# Antibody Fv variants against Chromobacterium FliJ

Target, the flagellar protein FliJ from Chromobacterium: MAGFTYRLEPLLGFRQSSLQLTRQALSAAEGRLDAARQNLRRAEEDVLVCEQALGVLAGNPPMYLSALSFLREQRLCCRALSKAVAEAEQDCEQAWAVLQHARMELRQVEKHKERHRLAAREREQRKVFREQDEAWLQRRRQGGA

Starting Fv, with heavy (HC) and light (LC) chains each numbered sequentially: VH: QVQLQESGPGLVKPSETLSLTCTVSGFSNSGLDDHWVRQAPGKGLEWLGVIYFSGGTEYNTPFTSRLTISVDTSKNQFSLKLSSVTAADTAVYYCARGKRSGIFHWGQGTLVTVSS VL: EIVLTQSPDFQSVTPKEKVTITCRASQSVRSKLHWYQQKPDQSPKLLIKHATTLESGIPSRFSGSGSGTDFTLTINSLEAEDAATYYCQQTKSVPFTFGQGTKLEIK

Backbone model:
């Protein structure tokens, strides 16, 4: 019967949902970073393989020139992929900051709810004490009769 | 050149509150998070908590009821208060600063002994 | 809470040898795993961030590898100054836990 009802419960629910969305956004950003790093690692491996082959191809001018052209393109690709990795890292830092802000906002409402819960419990306890005191005083007045 | 320096009492009595302050010099703390880490004698590192540049805090689970981390941006300081200490809280306490990509600035550490 | 378990706890190594230290996470930390060096009576020092990225000013003999749950710190030619205790740390989720440490000594 005597229960605590928190008038801002819908706001609490909204901030809980907002926090969950920020967790999902962070996870997605981390996935994109992982993929970007994998792409860069693969391109760097291709460059190393090609660099190792150049020494063997020195005696075959058409193949040597073809390998030089491939190496040039792969080095350009590595630079572009390094930039993509840096951008993905920045996206992760931003998503983390958004998540931290959402947690802070949720905690503000949680603290407000807890303060109101404790205040309501104290008022109910004082009410019970007053009712007990009044009943005691009523019995003393009536018992004198 | 960033420097962090812990300060506070080296001896604290059981059941009292351990209070430490970290003073940061060298540049503003914009965009960086501030951490407290401790190390019991002969033991490993234990992460205690963080205060983010935005003002939010996170604490390690055993300390959620006893630990408070705060910041005073006007003094370039952040602080640790650990209540109800016992001998198990005897450790070297480090203040530290970094990003989610790692903690790259560390104080020199200060030994706090909890003893009668 | 994510537990990080390092192996070995202790290793005695001859100079110039290759040293490998492992860190295993109880659940995936993706690439949010960092390595620290702590010399006796000194503060920890960041060596490797994001599992594989060498921090500025750290010698190239140090390298990191791994993702997900299994990570490795490698010292390719150990020098006397590398005698220290090494820790991994994850920052995937709070609390940002450390491994128990690996102490390296020089023979």
């Amino acid at each position: 019967m005597a229960g605590f009802t928190y008038r801002l419960e819908p706001l609490l629910g909204f901030r809980q949902s907002s926090l969950q969305l920020t967790r999902q956004a962070l996870s997605a950003a981390e996935g994109r970073l992982d993929a970007a790093r994998q792409n860069l690692r693969r391109a760097e491996e291709d460059v190393l393989v090609c660099e190792q082959a150049l020494g063997v191809l020195a005696g075959n001018p058409p193949m040597y020139l073809s390998a030089l052209s491939f190496l040039r393109e792969q080095r350009l690709c590595c630079r572009a992929l390094s930039k993509a990795v840096a951008e993905a890292e920045q996206d992760c830092e931003q998503a983390w900051a958004v998540l931290q802000h959402a947690r802070m906002e949720l905690r503000q409402v949680e603290k407000h709810k807890e303060r109101h819960r404790l205040a309501a419990r104290e008022r109910e306890q004082r009410k019970v004490f007053r009712e007990q005191d009044e009943a005691w005083l009523q019995r003393r007045r009536q018992g004198g009769a | 050149q960033v420097q962090l320096q812990e300060s506070g009492p080296g001896l604290v009595k059981p059941s009292e509150t351990l209070s430490l302050t970290c003073t940061v010099s060298g540049f503003s703390n914009s965009g960086l998070d501030d951490h407290w880490v401790r190390q019991a004698p002969g033991k490993g590192l234990e992460w205690l908590g963080v205060i983010y540049f935005s003002g939010g805090t996170e604490y390690n689970t055993p300390f959620t009821s006893r630990l408070t981390i705060s910041v005073d941006t006007s003094k370039n300081q952040f602080s640790l208060k650990l209540s109800s200490v016992t001998a198990a809280d005897t450790a070297v306490y480090y203040c530290a600063r970094g990003k989610r990509s790692g903690i790259f600035h560390w104080g020199q550490g200060t030994l706090v002994t909890v003893s009668s | 809470e994510i537990v990080l378990t390092q192996s070995p706890d202790f290793q005695s190594v001859t100079p110039k040898e290759k040293v490998t230290i492992t860190c295993r996470a109880s659940q995936s930390v993706r690439s949010k795993l960092h390595w620290y060096q702590q010399k006796p009576d000194q503060s920890p020092k960041l060596l490797i961030k994001h599992a594989t990225t060498l921090e500025s000013g750290i010698p190239s003999r140090f390298s990191g590898s791994g993702s997900g749950t299994d990570f490795t710190l490698t010292i390719n030619s150990l020098e006397a100054e590398d005698a220290a205790t090494y820790y991994c740390q994850q920052t995937k989720s709070v609390p940002f836990t450390f491994g128990q440490g690996t102490k390296l000594e020089i023979k």

All structures and binding changes here are predicted, not measured.

## 1. HC p.Glu58Trp

HC Glu58, in CDR-H2, forms salt bridges with target Arg103 and Arg107. Compared with the starting template, p.Glu58Trp is predicted to reduce affinity sharply.

No reliable pose emerges. A bulky, neutral indole probably cannot stand in for a carboxylate beside these arginines. The template stays.

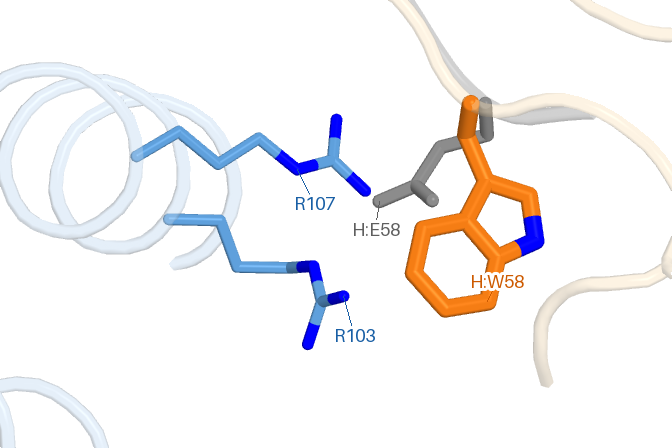
HC p.Glu58Trp laid onto the template's pose, with the old side chain gray, the new one orange, and target Arg103 and Arg107 blue. These views use one predicted model apiece and draw its polar contacts as dashes; the discussion ignores those that don't recur across predictions.

## 2. LC p.Ser31His

LC Ser31, in CDR-L1, hydrogen-bonds to target Arg37. After p.Ser31His, the binder is expected to bind much more loosely.

The candidate cannot be placed with confidence and is dropped. An imidazole may be too large for the space that the small hydroxyl occupies.

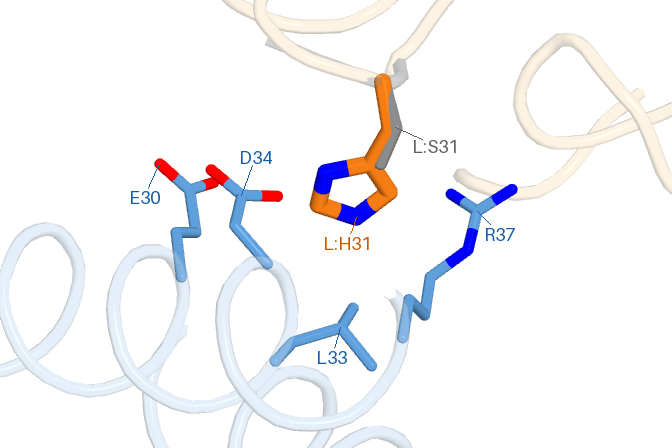
LC p.Ser31His laid onto the template's pose, with target Glu30, Leu33, Asp34 and Arg37.

## 3. LC p.Ser93Asp

LC Ser93, in CDR-L3, has no lasting contact with the target. When it comes to p.Ser93Asp, predicted binding gets better, and this candidate becomes the template.

The aspartate makes no stable contact either. Elsewhere, LC Ser31 now rests against target Arg37, but the contacts do not clearly explain the gain.

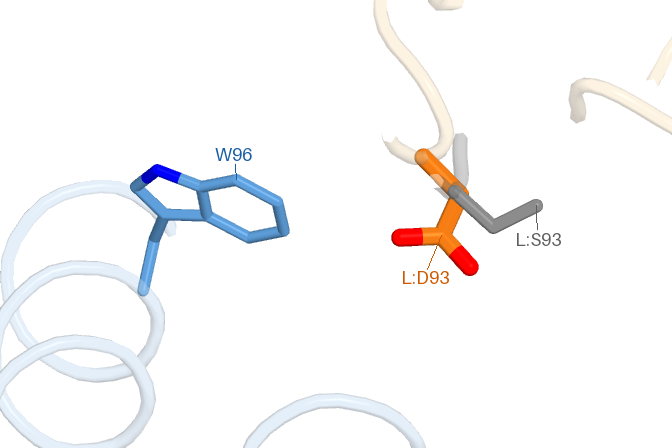
LC p.Ser93Asp with target Trp96.

## 4. HC p.Arg100Trp

HC Arg100, in CDR-H3, forms a salt bridge with target Glu30 and lies against target Trp96. Computed binding verdict for p.Arg100Trp: greatly worsened.

The tryptophan touches target Leu26, Glu30, Leu33, Cys92, Glu93 and Trp96, and hydrogen-bonds to Glu30. However, the pose shifts. Although hydrogen bonds form elsewhere, HC Thr57 and Glu58 lose target Arg107, and LC Arg30 loses its packing against target Glu30. Broad contact apparently cannot repay the lost charge pair and the displacement. The template keeps arginine.

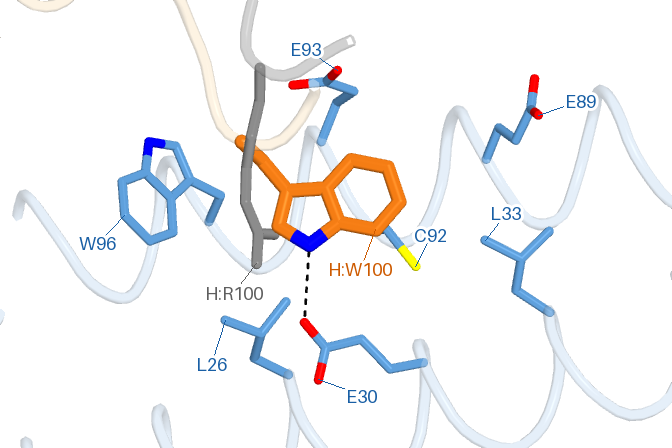
HC p.Arg100Trp with target Leu26, Glu30, Leu33, Glu89, Cys92, Glu93 and Trp96.

## 5. HC p.Lys99Gly + LC p.Lys32Tyr + LC p.Phe96Tyr

HC Lys99 (CDR-H3) grazes target Glu93, LC Lys32 (CDR-L1) brushes target Glu30, Leu33 and Cys92, and LC Phe96 (CDR-L3) sits against target Trp96. Applied together, the replacements are predicted to be roughly neutral for binding, and the template stays.

LC Tyr32 packs against target Glu30 and hydrogen-bonds to it, while HC Gly99 and LC Tyr96 only skim their neighbours on the target. New contacts also reach target Glu89, Glu93 and His101. Gains and losses may cancel, but this candidate cannot separate them.

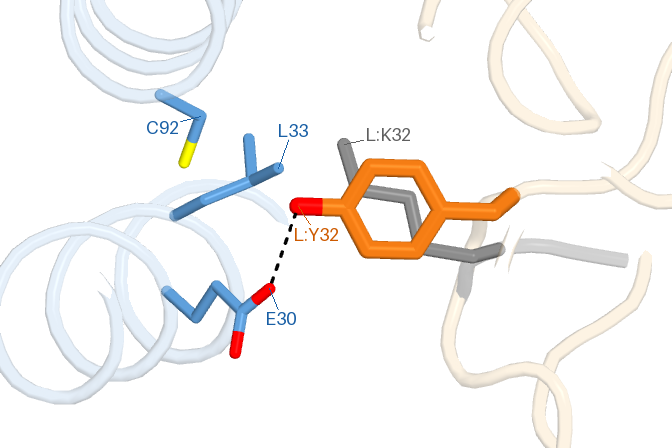
LC p.Lys32Tyr with target Glu30, Leu33 and Cys92.

## 6. HC p.Arg100Tyr

HC Arg100 pairs its charge with target Glu30 and leans on target Trp96. The p.Arg100Tyr variant versus the template: the variant is predicted to bind far more weakly, and is set aside.

Tyrosine covers much the same patch as tryptophan, hydrogen-bonding to target Glu30 and, through the backbone, Glu93. Again the pose moves and CDR-H2 releases target Arg107. Both aromatics suggest that this site prefers a flexible, positive side chain.

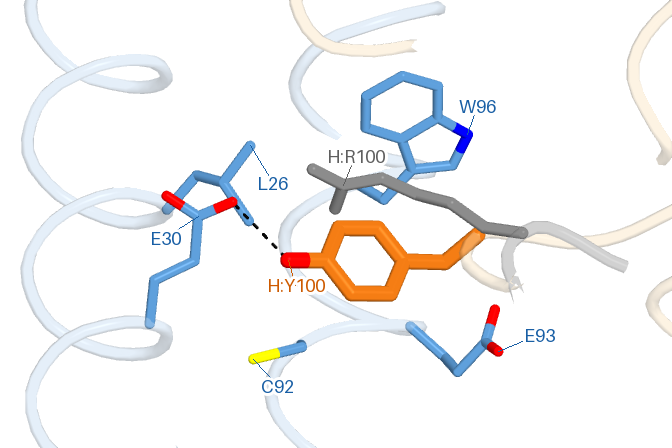
HC p.Arg100Tyr with target Leu26, Glu30, Cys92, Glu93 and Trp96.

## 7. HC p.Arg100Val + HC p.Ser101Asn + LC p.Arg30His

HC Arg100 engages target Glu30 and Trp96, and neighbouring HC Ser101 lightly touches target Glu93. LC Arg30, in CDR-L1, forms salt bridges with target Glu30 and Asp34. Compared with the template, this set is predicted to reduce affinity severely.

No trustworthy pose results, and nothing is carried forward. Removing both arginines from an acidic patch is a plausible cause, though no single replacement can be blamed.

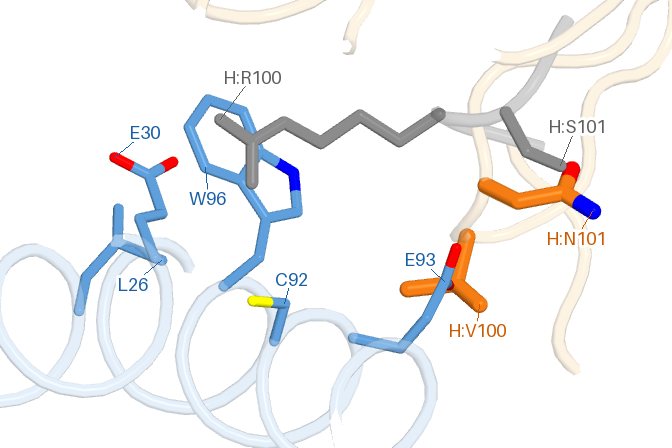
HC p.Arg100Val + HC p.Ser101Asn laid onto the template's pose, with target Leu26, Glu30, Cys92, Glu93 and Trp96.

## 8. HC p.Thr57Val

HC Thr57, in CDR-H2, makes a backbone hydrogen bond to target Arg107. After p.Thr57Val, the binder is expected to bind about as before.

Valine has a similar branched shape and keeps the backbone bond, so the threonine hydroxyl seems dispensable. The template is unchanged.

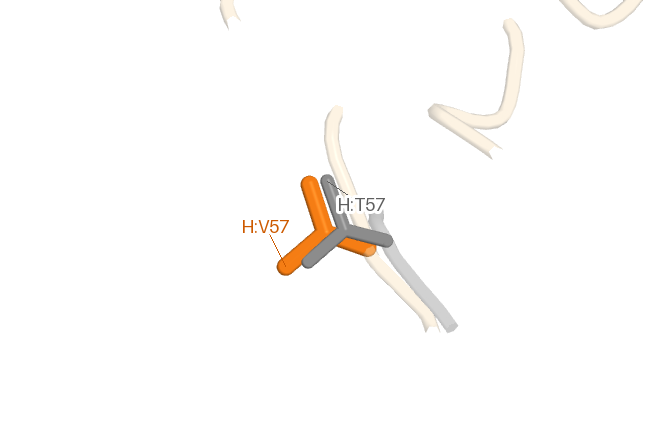
HC p.Thr57Val, with no target residue near enough to draw.

## 9. HC p.Asn29Glu + HC p.Phe53Ser + HC p.Glu58Asp

HC Asn29 (CDR-H1) and Phe53 (CDR-H2) make no persistent target contact, while HC Glu58 pairs with target Arg103 and Arg107. Applied to this binder, the combination is predicted to be beneficial, and all three replacements enter the template.

HC Glu29 and Ser53 also lack stable contacts. The shorter HC Asp58 keeps the salt bridge to target Arg103 only. HC Thr57 loses its bond to target Arg107, and HC Ser101 gains one to target Glu93. Retaining the negative charge probably makes aspartate acceptable, but the source of the gain is unresolved.

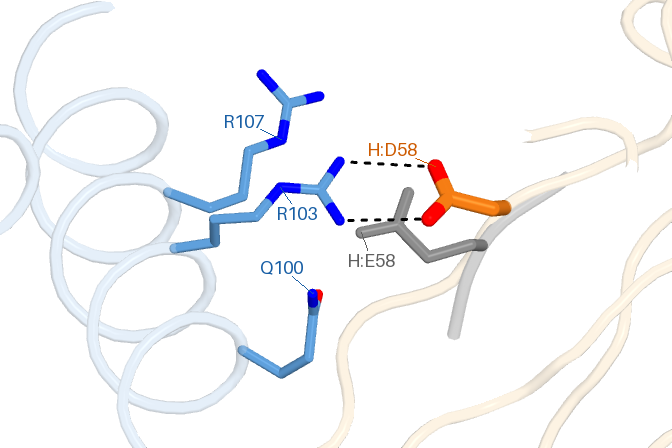
HC p.Glu58Asp with target Gln100, Arg103 and Arg107.

## 10. HC p.Ser54Phe + HC p.Thr57Tyr + HC p.Ser101Tyr

HC Ser54, in CDR-H2, hydrogen-bonds to the backbone of target Gln100 and touches target His101. HC Thr57 now has no steady partner, and HC Ser101 hydrogen-bonds to target Glu93 by backbone and side chain. With these replacements, modelled binding gets worse, so the template stands.

HC Phe54 meets target Ala97 and Gln100, HC Tyr57 reaches target Arg107 and Lys111, and HC Tyr101 lies against target Glu93. HC Asp58 also picks up target Arg107. Yet the serines' hydrogen bonds vanish, and HC Lys99 and Arg100 lose contact with target Glu93. The added bulk may cost more in polar contacts than it returns.

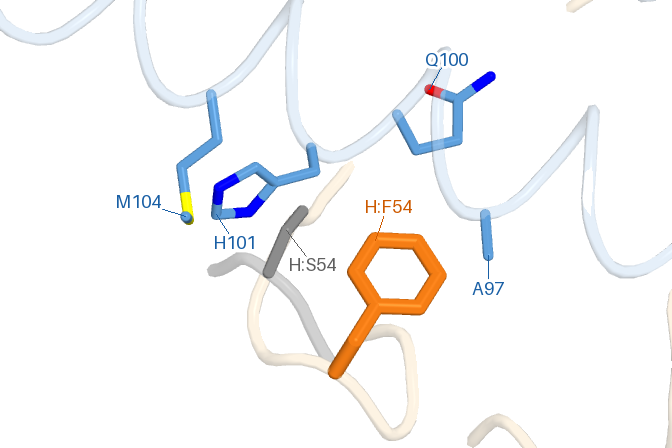
HC p.Ser54Phe with target Ala97, Gln100, His101 and Met104.

## 11. LC p.Lys32Tyr

In the current template, LC Lys32 rests against target Glu30. So, the p.Lys32Tyr variant versus the template: the variant is predicted to bind tighter, and takes over as template.

Tyrosine keeps the packing and adds a hydrogen bond to target Glu30, perhaps because its rigid ring holds the hydroxyl in place. The same replacement brings no net gain in candidate 5, where the accompanying changes or the different template may mask it.

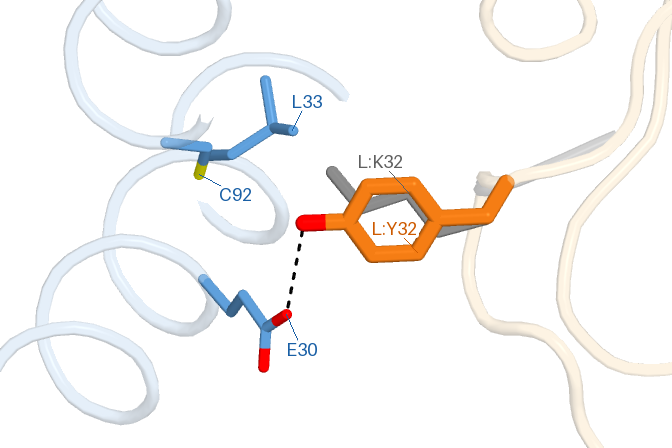
LC p.Lys32Tyr with target Glu30, Leu33 and Cys92.

## 12. HC p.Asp58Leu

HC Asp58 forms a salt bridge with target Arg103. Predicted binding verdict for p.Asp58Leu: much worsened.

Leucine merely grazes target Gln100, while HC Tyr52 loses target Trp96 and HC Ser54 loses target His101. Since leucine resembles aspartate in shape, the missing charge is the likely cause, and it appears to loosen the surrounding loop. The template keeps aspartate.

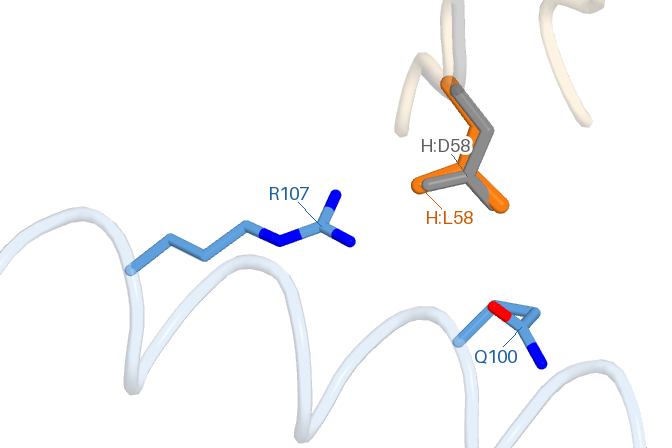
HC p.Asp58Leu, with the template laid onto the new pose, beside target Gln100 and Arg107.

## 13. HC p.Ser101Gly

HC Ser101 now holds target Glu93 by a backbone hydrogen bond. Applied to this binder, p.Ser101Gly is predicted to be about neutral for binding.

Glycine preserves that bond, which suggests that the serine side chain adds little here. LC Gly66 gains a backbone hydrogen bond to target Arg37, without evident benefit. The template stays.

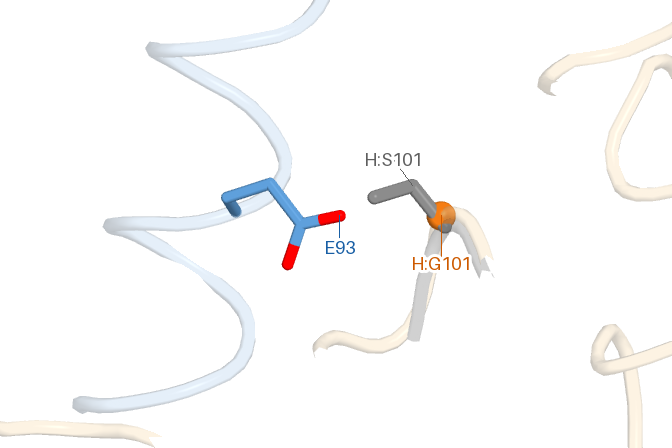
HC p.Ser101Gly with target Glu93.

## 14. HC p.Tyr52Arg + HC p.Asp58Gln + HC p.Ser101His

HC Tyr52, in CDR-H2, lies against target Trp96 and Gln100. HC Asp58 pairs with target Arg103, and the HC Ser101 backbone bonds to target Glu93. Compared with the template, this set is predicted to reduce affinity greatly.

The candidate has no dependable pose and is dropped. Losing the acid at HC position 58 fits candidates 1 and 12, and a new positive charge near the target's arginines could add repulsion, but these effects are not isolated.

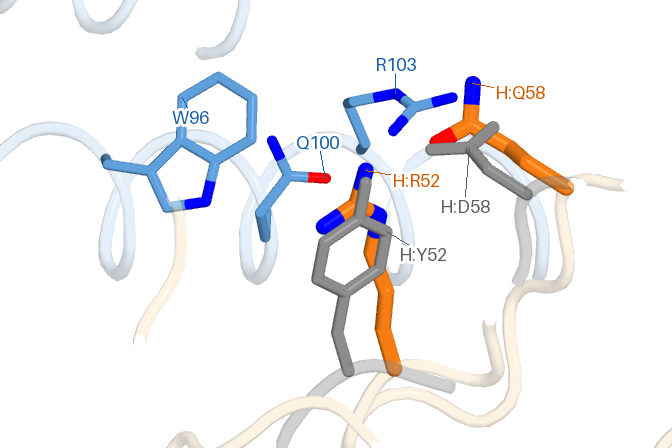
HC p.Tyr52Arg + HC p.Asp58Gln laid onto the template's pose, with target Trp96, Gln100 and Arg103.

## The resulting design and what the predictions favor

The best design overall is candidate 11: VH: QVQLQESGPGLVKPSETLSLTCTVSGFSESGLDDHWVRQAPGKGLEWLGVIYSSGGTDYNTPFTSRLTISVDTSKNQFSLKLSSVTAADTAVYYCARGKRSGIFHWGQGTLVTVSS VL: EIVLTQSPDFQSVTPKEKVTITCRASQSVRSYLHWYQQKPDQSPKLLIKHATTLESGIPSRFSGSGSGTDFTLTINSLEAEDAATYYCQQTKDVPFTFGQGTKLEIK

It carries HC p.Asn29Glu + HC p.Phe53Ser + HC p.Glu58Asp + LC p.Lys32Tyr + LC p.Ser93Asp. It is predicted to bind far better than the start, with moderate confidence in the modelled interface.

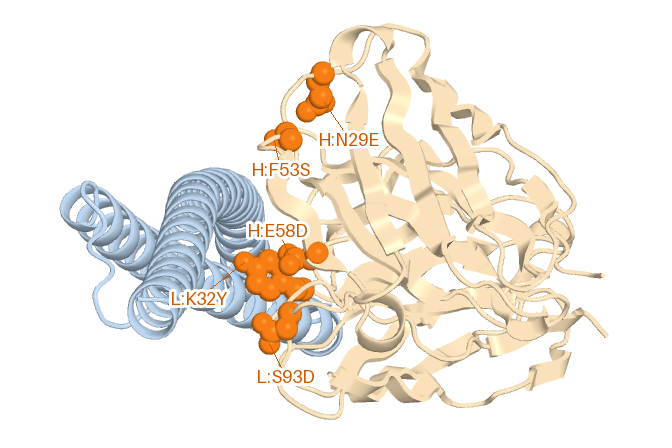
The final complex, with the target pale blue, the binder pale orange, and side chains that differ from the start as orange spheres.

On this helical surface, the predictions favor matched charges: HC Arg100 facing target Glu30, and an acid at HC position 58 facing target Arg103. LC Arg30 pairs with target Glu30 and Asp34, and aromatic HC Tyr52 covers target Trp96 and Gln100, though neither is tested alone. The predictions also favor tyrosine at LC position 32, bonded to target Glu30, and small serine over histidine at LC position 31, beside target Arg37.

Positions that bond through the backbone, HC 57 and 101, appear to tolerate similar or smaller side chains. The changes to avoid are neutralizing HC position 58 or 100 and crowding several small polar sites with aromatic rings, even when those rings touch more of the target.